Biochemist: The target is a C-type lectin domain-containing protein from Ostreidae, and the binder is a 63-residue minibinder.
Target sequence: MLRLLAFCGVIATGLGGTCNTPWVNHADSCYLFVTHLKENWSEAVSMCTELGGYLVEIESAQEQQFLRNYATHQLHIPQGGAFGNGSFWIGGTDMLVEGNWFWLSTRQNFLYTDWYADSKEPNGGINENCAHLGSHVQFHWNDAECHLLYNFICESESIGGAPDVVG
Starting binder sequence: DDAAEIRRLRRQIRILIAQVNPILANLDNSPNPEEAARAVRSLIAQIRELRRKLREVEARARR

Computed backbone of the complex, before any changes:
Amino acid sequence: MLRLLAFCGVIATGLGGTCNTPWVNHADSCYLFVTHLKENWSEAVSMCTELGGYLVEIESAQEQQFLRNYATHQLHIPQGGAFGNGSFWIGGTDMLVEGNWFWLSTRQNFLYTDWYADSKEPNGGINENCAHLGSHVQFHWNDAECHLLYNFICESESIGGAPDVVG
Amino acid sequence: DDAAEIRRLRRQIRILIAQVNPILANLDNSPNPEEAARAVRSLIAQIRELRRKLREVEARARR
């Protein structure tokens, strides 16, 4: 869908990636960085769904690098900064089987990962079943208790911007 | 009829999402970020209820 609303930021030309503000485009996806509205993991999942997307799923190094760069350069969150303030929930969980991480929306097991300290078994055990990008660890992934309150990132497909309704 | 109700519910959801987006876009610059966050949560709750009703009407229309 081609949205030609009175958007003076019509800078991108002829690509399949357009997004409704405040969602930002990268490749064939739109991303919404929700800061200053911290939620637990389940509520973050729900909010992304209600907005027509899903809690972000990171499937490549290119996607990870985009998210890190945006948080650092556009949102000005320093890498290695203070704990928690710059952390973002992402859509990965091992709630069904401890240690078996999968993306909630696509139901695919993790293939690409970027865990802090390069570990497939985060040290949180049975109580830390939700993944986040931690600014204090340079936006590598870490597990945490799902009730903690973090920022979050929603994702959607960029075919005409953020989806209106997801059935 | 059910088709009209489905169109009406989808339109209402789009209107509410359009109200959420500018609040989120300006949350960093809000003079009262807790009030803005409450407004977003309230709008999300309304969207959630409309989506629930939409699923009910869609299920009914398929029968």
The structures and effects we discuss are computed by a structural model; they are likely, but nobody has verified them by measurement. Would you be so kind as to tell me whether the Glu5 to Ile, Asn21 to Phe, Val40 to Ile variant is predicted to bind more tightly or more loosely than the parent, our running best?

Structural biologist: Neither; predicted binding is about as good, so the parent stays. In helix 1, Asn21 packs on the target's Pro22, while Phe21 also reaches Trp23, Leu51 and Pro163. Ile40, in helix 2, keeps Val40's contact with the target's Leu37, and residue 5 touches nothing steadily before or after. Elsewhere, Ile17 loses Leu51 and Asp28 loses its packing on His36. Those losses may offset the aromatic ring's wider contact.

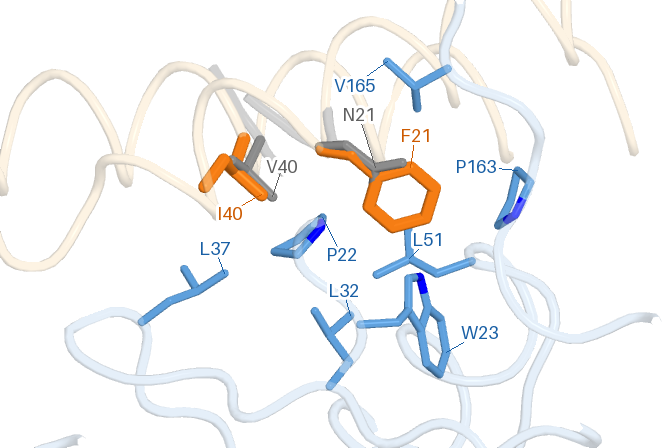
Close-up of Asn21 to Phe and Val40 to Ile, with old side chains in gray, new ones in orange, and target residues including Pro22, Trp23, Leu37 and Leu51 in blue. These views use one predicted model apiece and draw its polar contacts as dashes; the text follows the consensus of the predictions, so the two can differ.

Biochemist: Is the predicted effect of Ile17 to Asn, in helix 1, on affinity positive, negative, or null?

Structural biologist: Negative, so the parent is unchanged. Ile17 packs on the target's Leu51. Asn17 gives that up for a hydrogen bond to the backbone of Glu50. This mutation is alone, so the predicted loss is its own: probably a polar side chain is a poor match for greasy Leu51.

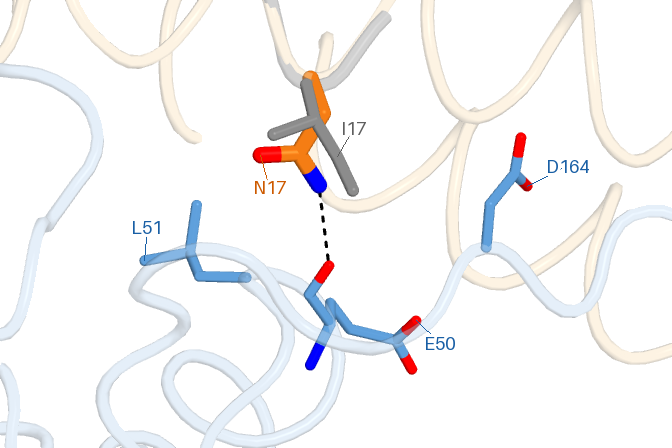
Close-up of Ile17 to Asn beside target residues Glu50, Leu51 and Asp164.

Biochemist: Is Arg51 to Ala, in helix 2, predicted to be harmful or helpful to the complex with the target?

Structural biologist: Harmful, and the parent is kept. Arg51 packs on the target's Glu50, forms a salt bridge with it and hydrogen-bonds to its backbone. Ala51 has no steady contact. The likely reason is simple: alanine has neither the charge nor the length to replace arginine opposite an acidic residue. Ile17's contact with Leu51 and Asp28's packing on His36 also disappear.

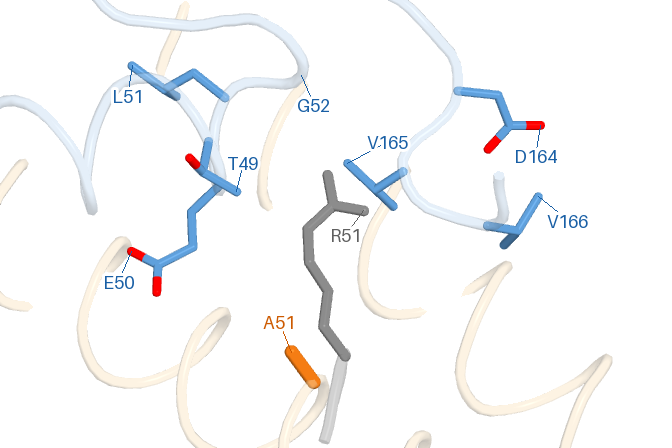
Close-up of Arg51 to Ala, with target residues Thr49, Glu50, Leu51 and Gly52 among those drawn.

Biochemist: Does the Asn21 to Ser, Arg41 to His, Arg48 to Lys variant bind more tightly or more loosely in the predictions?

Structural biologist: Neither; it comes out about level, and none of the three is carried forward. Ser21 still packs on the target's Pro22. In helix 2, Arg41 packs on Leu37, bonds to the backbone of Lys38 and pairs with Glu39; His41 keeps only a hydrogen bond to Glu39. Lys48 retains Arg48's contacts with Ser46 and Glu50 but loses the salt bridges to Glu43 and Glu50. Asp28 loses its hydrogen bonds to Thr35 and His36. New contacts by Leu24 and Val40 with Met47, and by Leu27 with Leu37, may compensate.

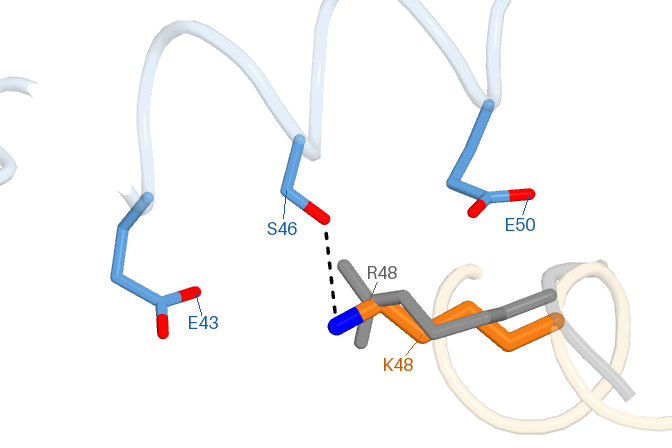
Close-up of Arg48 to Lys near target residues Glu43, Ser46 and Glu50.

Biochemist: In the loop between the helices, is the predicted effect of Leu27 to Val positive, negative, or null?

Structural biologist: Positive. Val27 joins the parent. Leu27 packs on the target's His36, and so does Val27, while the binder's Pro33 now touches His36 too. The mutation stands alone, so the predicted gain belongs to it. Perhaps a side chain branched close to the backbone fits better here.

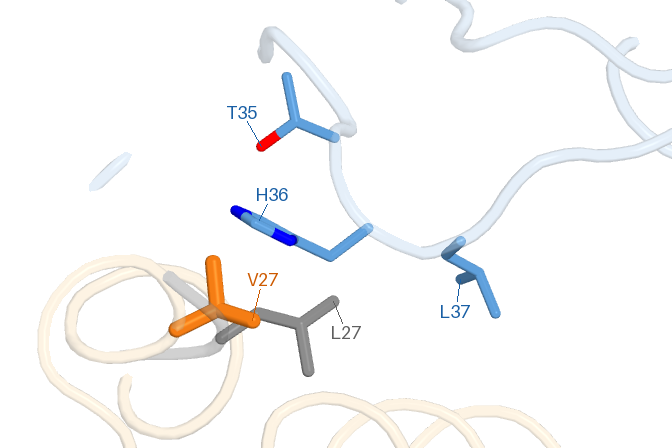
Close-up of Leu27 to Val with target residues Thr35, His36 and Leu37.

Biochemist: Are Leu24 to Phe, Ala25 to Gln and Arg38 to Ser, taken together, predicted to be harmful or helpful?

Structural biologist: Harmful; the parent keeps its original residues. In helix 1, Leu24 packs on the target's Leu32, and Phe24 adds Val34. Gln25 keeps Ala25's contact with Pro22 and adds Thr21. Residue 38 has no steady contact either way. The one loss is Pro33's contact with His36, which hardly seems a full explanation. Bigger side chains gain contacts here without a predicted benefit.

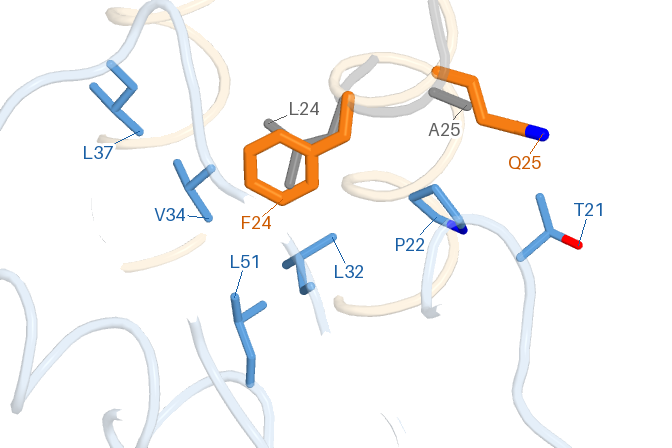
Close-up of Leu24 to Phe and Ala25 to Gln, with target residues including Thr21, Pro22, Leu32 and Val34.

Biochemist: And the Ile17 to Val, Arg48 to Lys, Leu54 to Gly variant: tighter or looser than the parent?

Structural biologist: Looser, by prediction, so all three are dropped. Val17 makes only marginal contact with the target's Leu51, where Ile17 packs firmly. Lys48 keeps a salt bridge with Glu43 and its contacts with Ser46 and Glu50, but not the Glu50 salt bridge. Near the end of helix 2, Leu54 packs on Gly167, and Gly54 has almost nothing to offer. Lost hydrophobic bulk at 17 and 54 may be to blame, though the trial can't separate them.

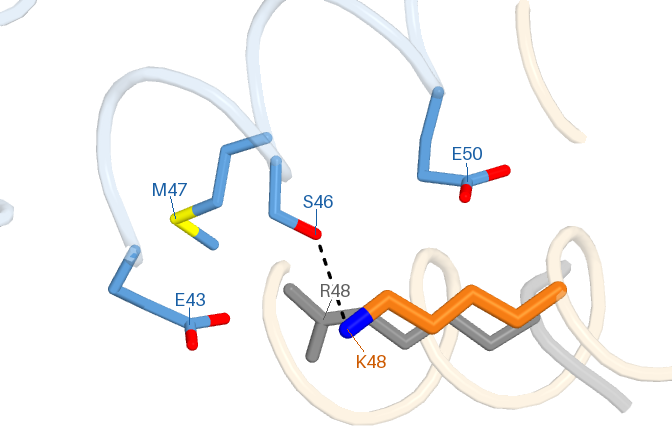
Close-up of Arg48 to Lys with target residues Glu43, Ser46, Met47 and Glu50.

Biochemist: Is the predicted effect of Val27 to Ile, Ile44 to Val and Arg48 to Ala positive, negative, or null?

Structural biologist: Positive, and all three enter the parent. Ile27 still packs on the target's His36. Val44, in helix 2, keeps Ile44's contacts with Met47, Glu50 and Leu51. Ala48 gives up Arg48's salt bridges to Glu43 and Glu50 and its bond to Ser46, yet still packs on Glu50. The contacts don't show where the gain comes from, but those polar links look dispensable in this combination.

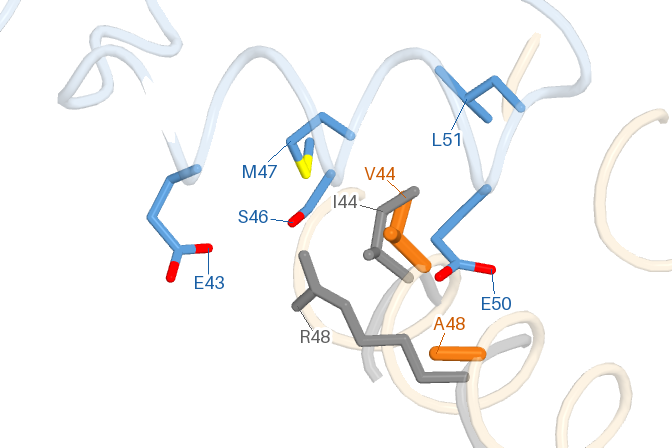
Close-up of Ile44 to Val and Arg48 to Ala, with target residues Glu43, Ser46, Met47, Glu50 and Leu51.

Biochemist: Is the set Asn29 to Gln, Ser30 to Ala, Ala37 to Glu predicted to be harmful or helpful?

Structural biologist: Harmful, so the parent stands. Loop residues 29 and 30 have no steady target contact before or after. In helix 2, Glu37 packs on the target's Leu37 as Ala37 does. Asp28 loses its hydrogen bond to Thr35, and Pro33 loses His36. One possibility is that Glu37 brings a negative charge with no partner to satisfy it.

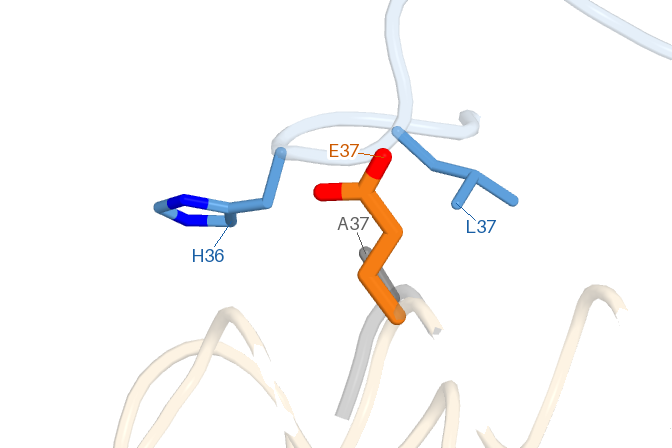
Close-up of Ala37 to Glu beside target residues His36 and Leu37.

Biochemist: How does the Leu24 to Lys, Asp28 to Glu, Ala48 to Met variant fare: more tightly bound or more loosely?

Structural biologist: Far more loosely, according to the predictions, and the parent is retained. The model can't settle on a binding position, so there are no new contacts to trust. In the parent, Leu24 packs on the target's Leu32, Asp28 hydrogen-bonds to Thr35 and His36, and Ala48 packs on Glu50. A charged lysine facing Leu32 is a plausible problem, but the three changes can't be told apart.

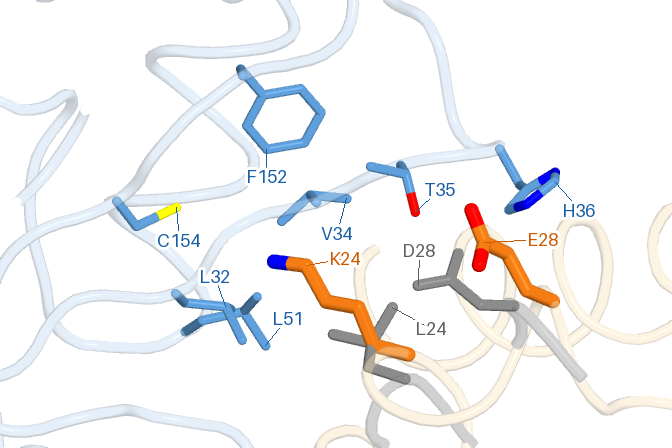
Close-up of Leu24 to Lys and Asp28 to Glu, with the variant laid onto the earlier design's pose near target residues Leu32, Thr35 and His36.

Biochemist: Val20 to Leu, Pro33 to His, Ala37 to Met: is the predicted effect on affinity positive, negative, or null?

Structural biologist: Strongly negative; nothing is carried forward. Again the predicted placement is too uncertain to read contacts from. The parent has Val20 on the target's Leu51, Pro33 on His36 and Ala37 on Leu37. Both Leu20 and Met37 are hydrophobic, so lost greasiness can't explain those two, and the culprit remains open.

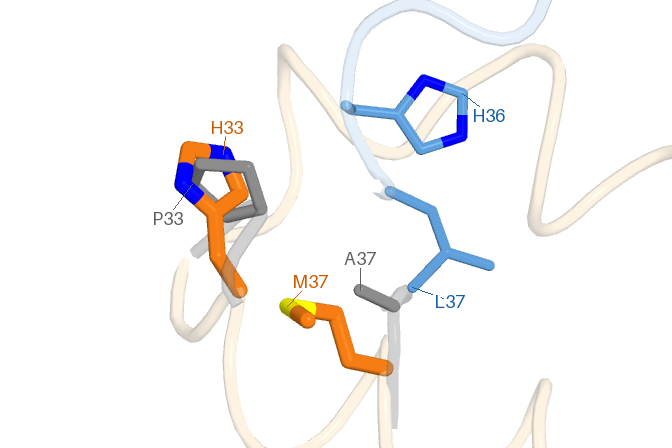
Close-up of Pro33 to His and Ala37 to Met with target residues His36 and Leu37.

Biochemist: Are Arg14 to Lys, Leu54 to Phe and Glu58 to Gln predicted to harm or help the complex?

Structural biologist: Neither; they're roughly neutral, and the parent remains as it is. None of the original residues has a steady contact in this parent. The replacements only graze the target: Lys14 at Asp164, Phe54 at Val165 and Gly167, Gln58 at Gly167. Such slight contacts probably contribute little.

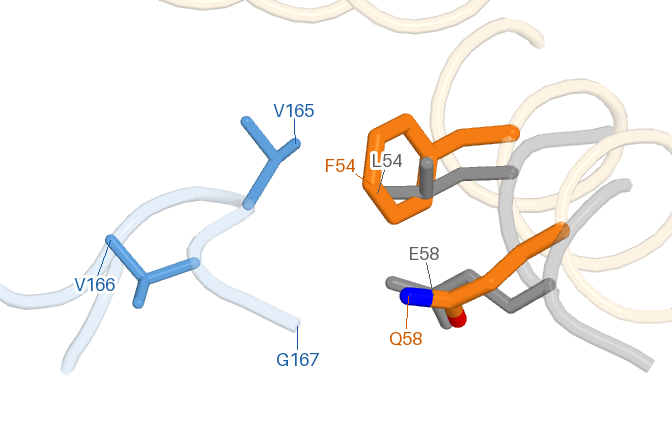
Close-up of Leu54 to Phe and Glu58 to Gln near target residues Val165, Val166 and Gly167.

Biochemist: Would the Ser30 to Ala, Pro33 to Leu, Ala37 to Gln variant bind more tightly or more loosely than the parent?

Structural biologist: More tightly, the model predicts, and all three join the parent. Gln37 still packs on the target's Leu37 and gains a hydrogen bond to the backbone of His36. That polar contact may help, though the gain belongs to the set. Leu33 touches His36 only lightly, and residue 30 remains without steady contact. Asp28 trades its hydrogen bonds to Thr35 and His36 for packing on His36, while Leu24 loses Leu32.

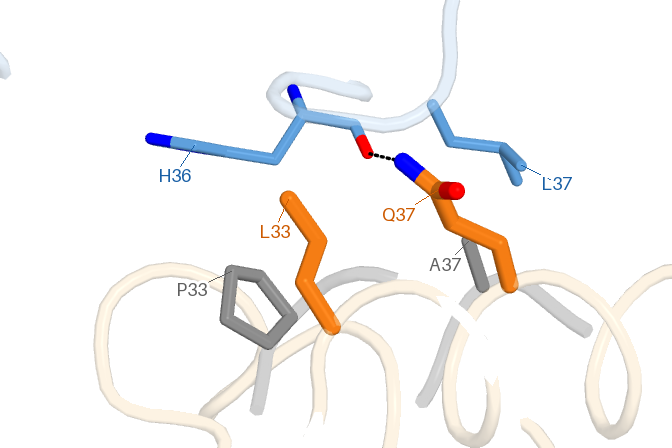
Close-up of Pro33 to Leu and Ala37 to Gln with target residues His36 and Leu37.

Biochemist: Is the predicted effect of Ile17 to Ala, Ala25 to Lys and Arg41 to Tyr positive, negative, or null?

Structural biologist: Strongly negative, leaving the parent intact. No trustworthy binding position emerges. What is at stake is Ile17 on the target's Leu51, Ala25 on Pro22, and Arg41 packing on Leu37 while pairing with Glu39. Tyrosine can't supply arginine's positive charge for Glu39, and Ala17 is much smaller than isoleucine; either could matter.

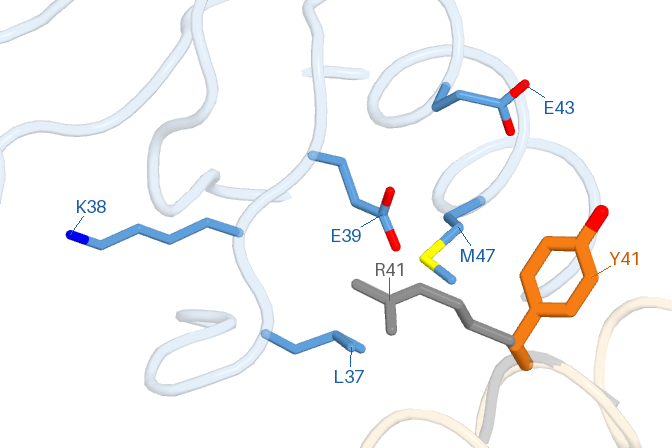
Close-up of Arg41 to Tyr, with the variant laid onto the earlier design's pose near target residues Leu37, Lys38 and Glu39.

Biochemist: Are Gln37 to Met, Val40 to Ser and Arg41 to Lys predicted to be harmful or helpful?

Structural biologist: Very harmful; the parent keeps Gln37, Val40 and Arg41. Met37 packs on the target's Leu37 but loses the hydrogen bond to His36's backbone. Ser40 barely meets Leu37, where Val40 packs well. Lys41 keeps Leu37 but not the salt bridge with Glu39. Val20 also loses Leu51. New contacts from Asn21 to Trp23, and from Leu24 to Leu32 and Leu51, don't rescue the prediction. Small, polar Ser40 is probably a poor partner for Leu37, but the blame is shared.

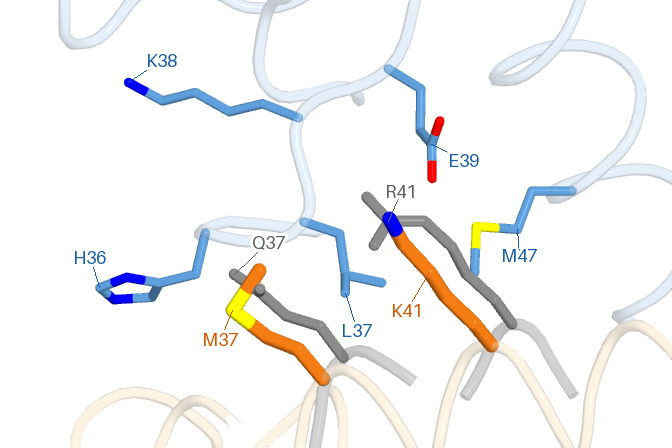
Close-up of Gln37 to Met and Arg41 to Lys with target residues His36, Leu37, Lys38 and Glu39.

Biochemist: Last, does the Asn21 to Tyr, Asp28 to Asn, Arg51 to Leu variant bind more tightly or more loosely?

Structural biologist: Far more loosely, by prediction, so the parent stands. Tyr21 keeps the target's Pro22 and gains packing and a hydrogen bond with Trp23. Asn28 still packs on His36. Leu51 of the binder packs on Glu50 but, being uncharged, loses Arg51's salt bridge and backbone hydrogen bond. That loss is a likely contributor, though not an isolated one.

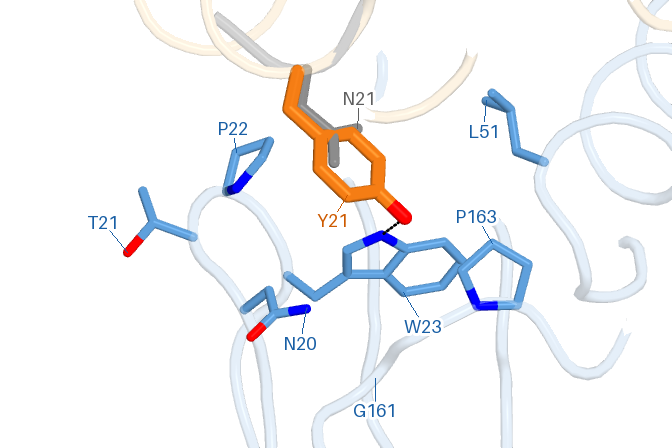
Close-up of Asn21 to Tyr, with target residues including Pro22, Trp23, Leu51 and Pro163.

Biochemist: Which design is best overall, then?

Structural biologist: The one carrying Ile27, Ala30, Leu33, Gln37, Val44 and Ala48, predicted to bind far better than the start.
Final binder sequence: DDAAEIRRLRRQIRILIAQVNPILANIDNAPNLEEAQRAVRSLVAQIAELRRKLREVEARARR

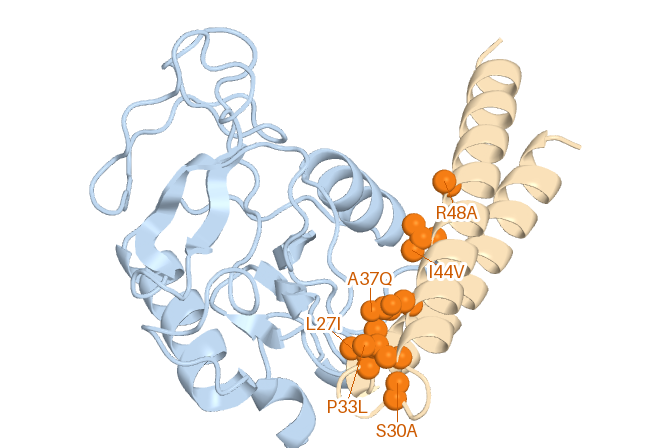
The whole final complex, with the target in pale blue, the binder in pale orange, and side chains that differ from the start as orange spheres.

Biochemist: What does this target want from a binder?

Structural biologist: The predictions favor a hydrophobic helix 1 face: Ile17 and Val20 on the target's Leu51, with compact Ala25 on Pro22. Asn17 is harmful on its own, and the variants with Val17 or Ala17 also do worse. At 21, contact with Pro22 tolerates Ser or Phe in mixed variants, but extra aromatic contact brings no predicted gain.

At the loop, Val27 is a clear improvement over Leu27 against His36, and Ile27 belongs to a further improved set. In helix 2, keep a hydrophobic residue at 40 for Leu37; Ile does no visible harm, while Ser appears in a much weaker variant. Gln37 is favored over Ala, but only as part of a set, and the variants with Glu or Met there do worse.

For charge, keep Arg51 opposite Glu50: its removal alone is harmful. Arg41 suits Glu39, though His41 is tolerated in one combination. Arg48 seems expendable, since Ala48 sits in the best design. Val44 works beside Met47 and Glu50. Avoid polar replacements at 17, and be wary of lysine at 24 or 25, where the evidence comes only from combined mutations.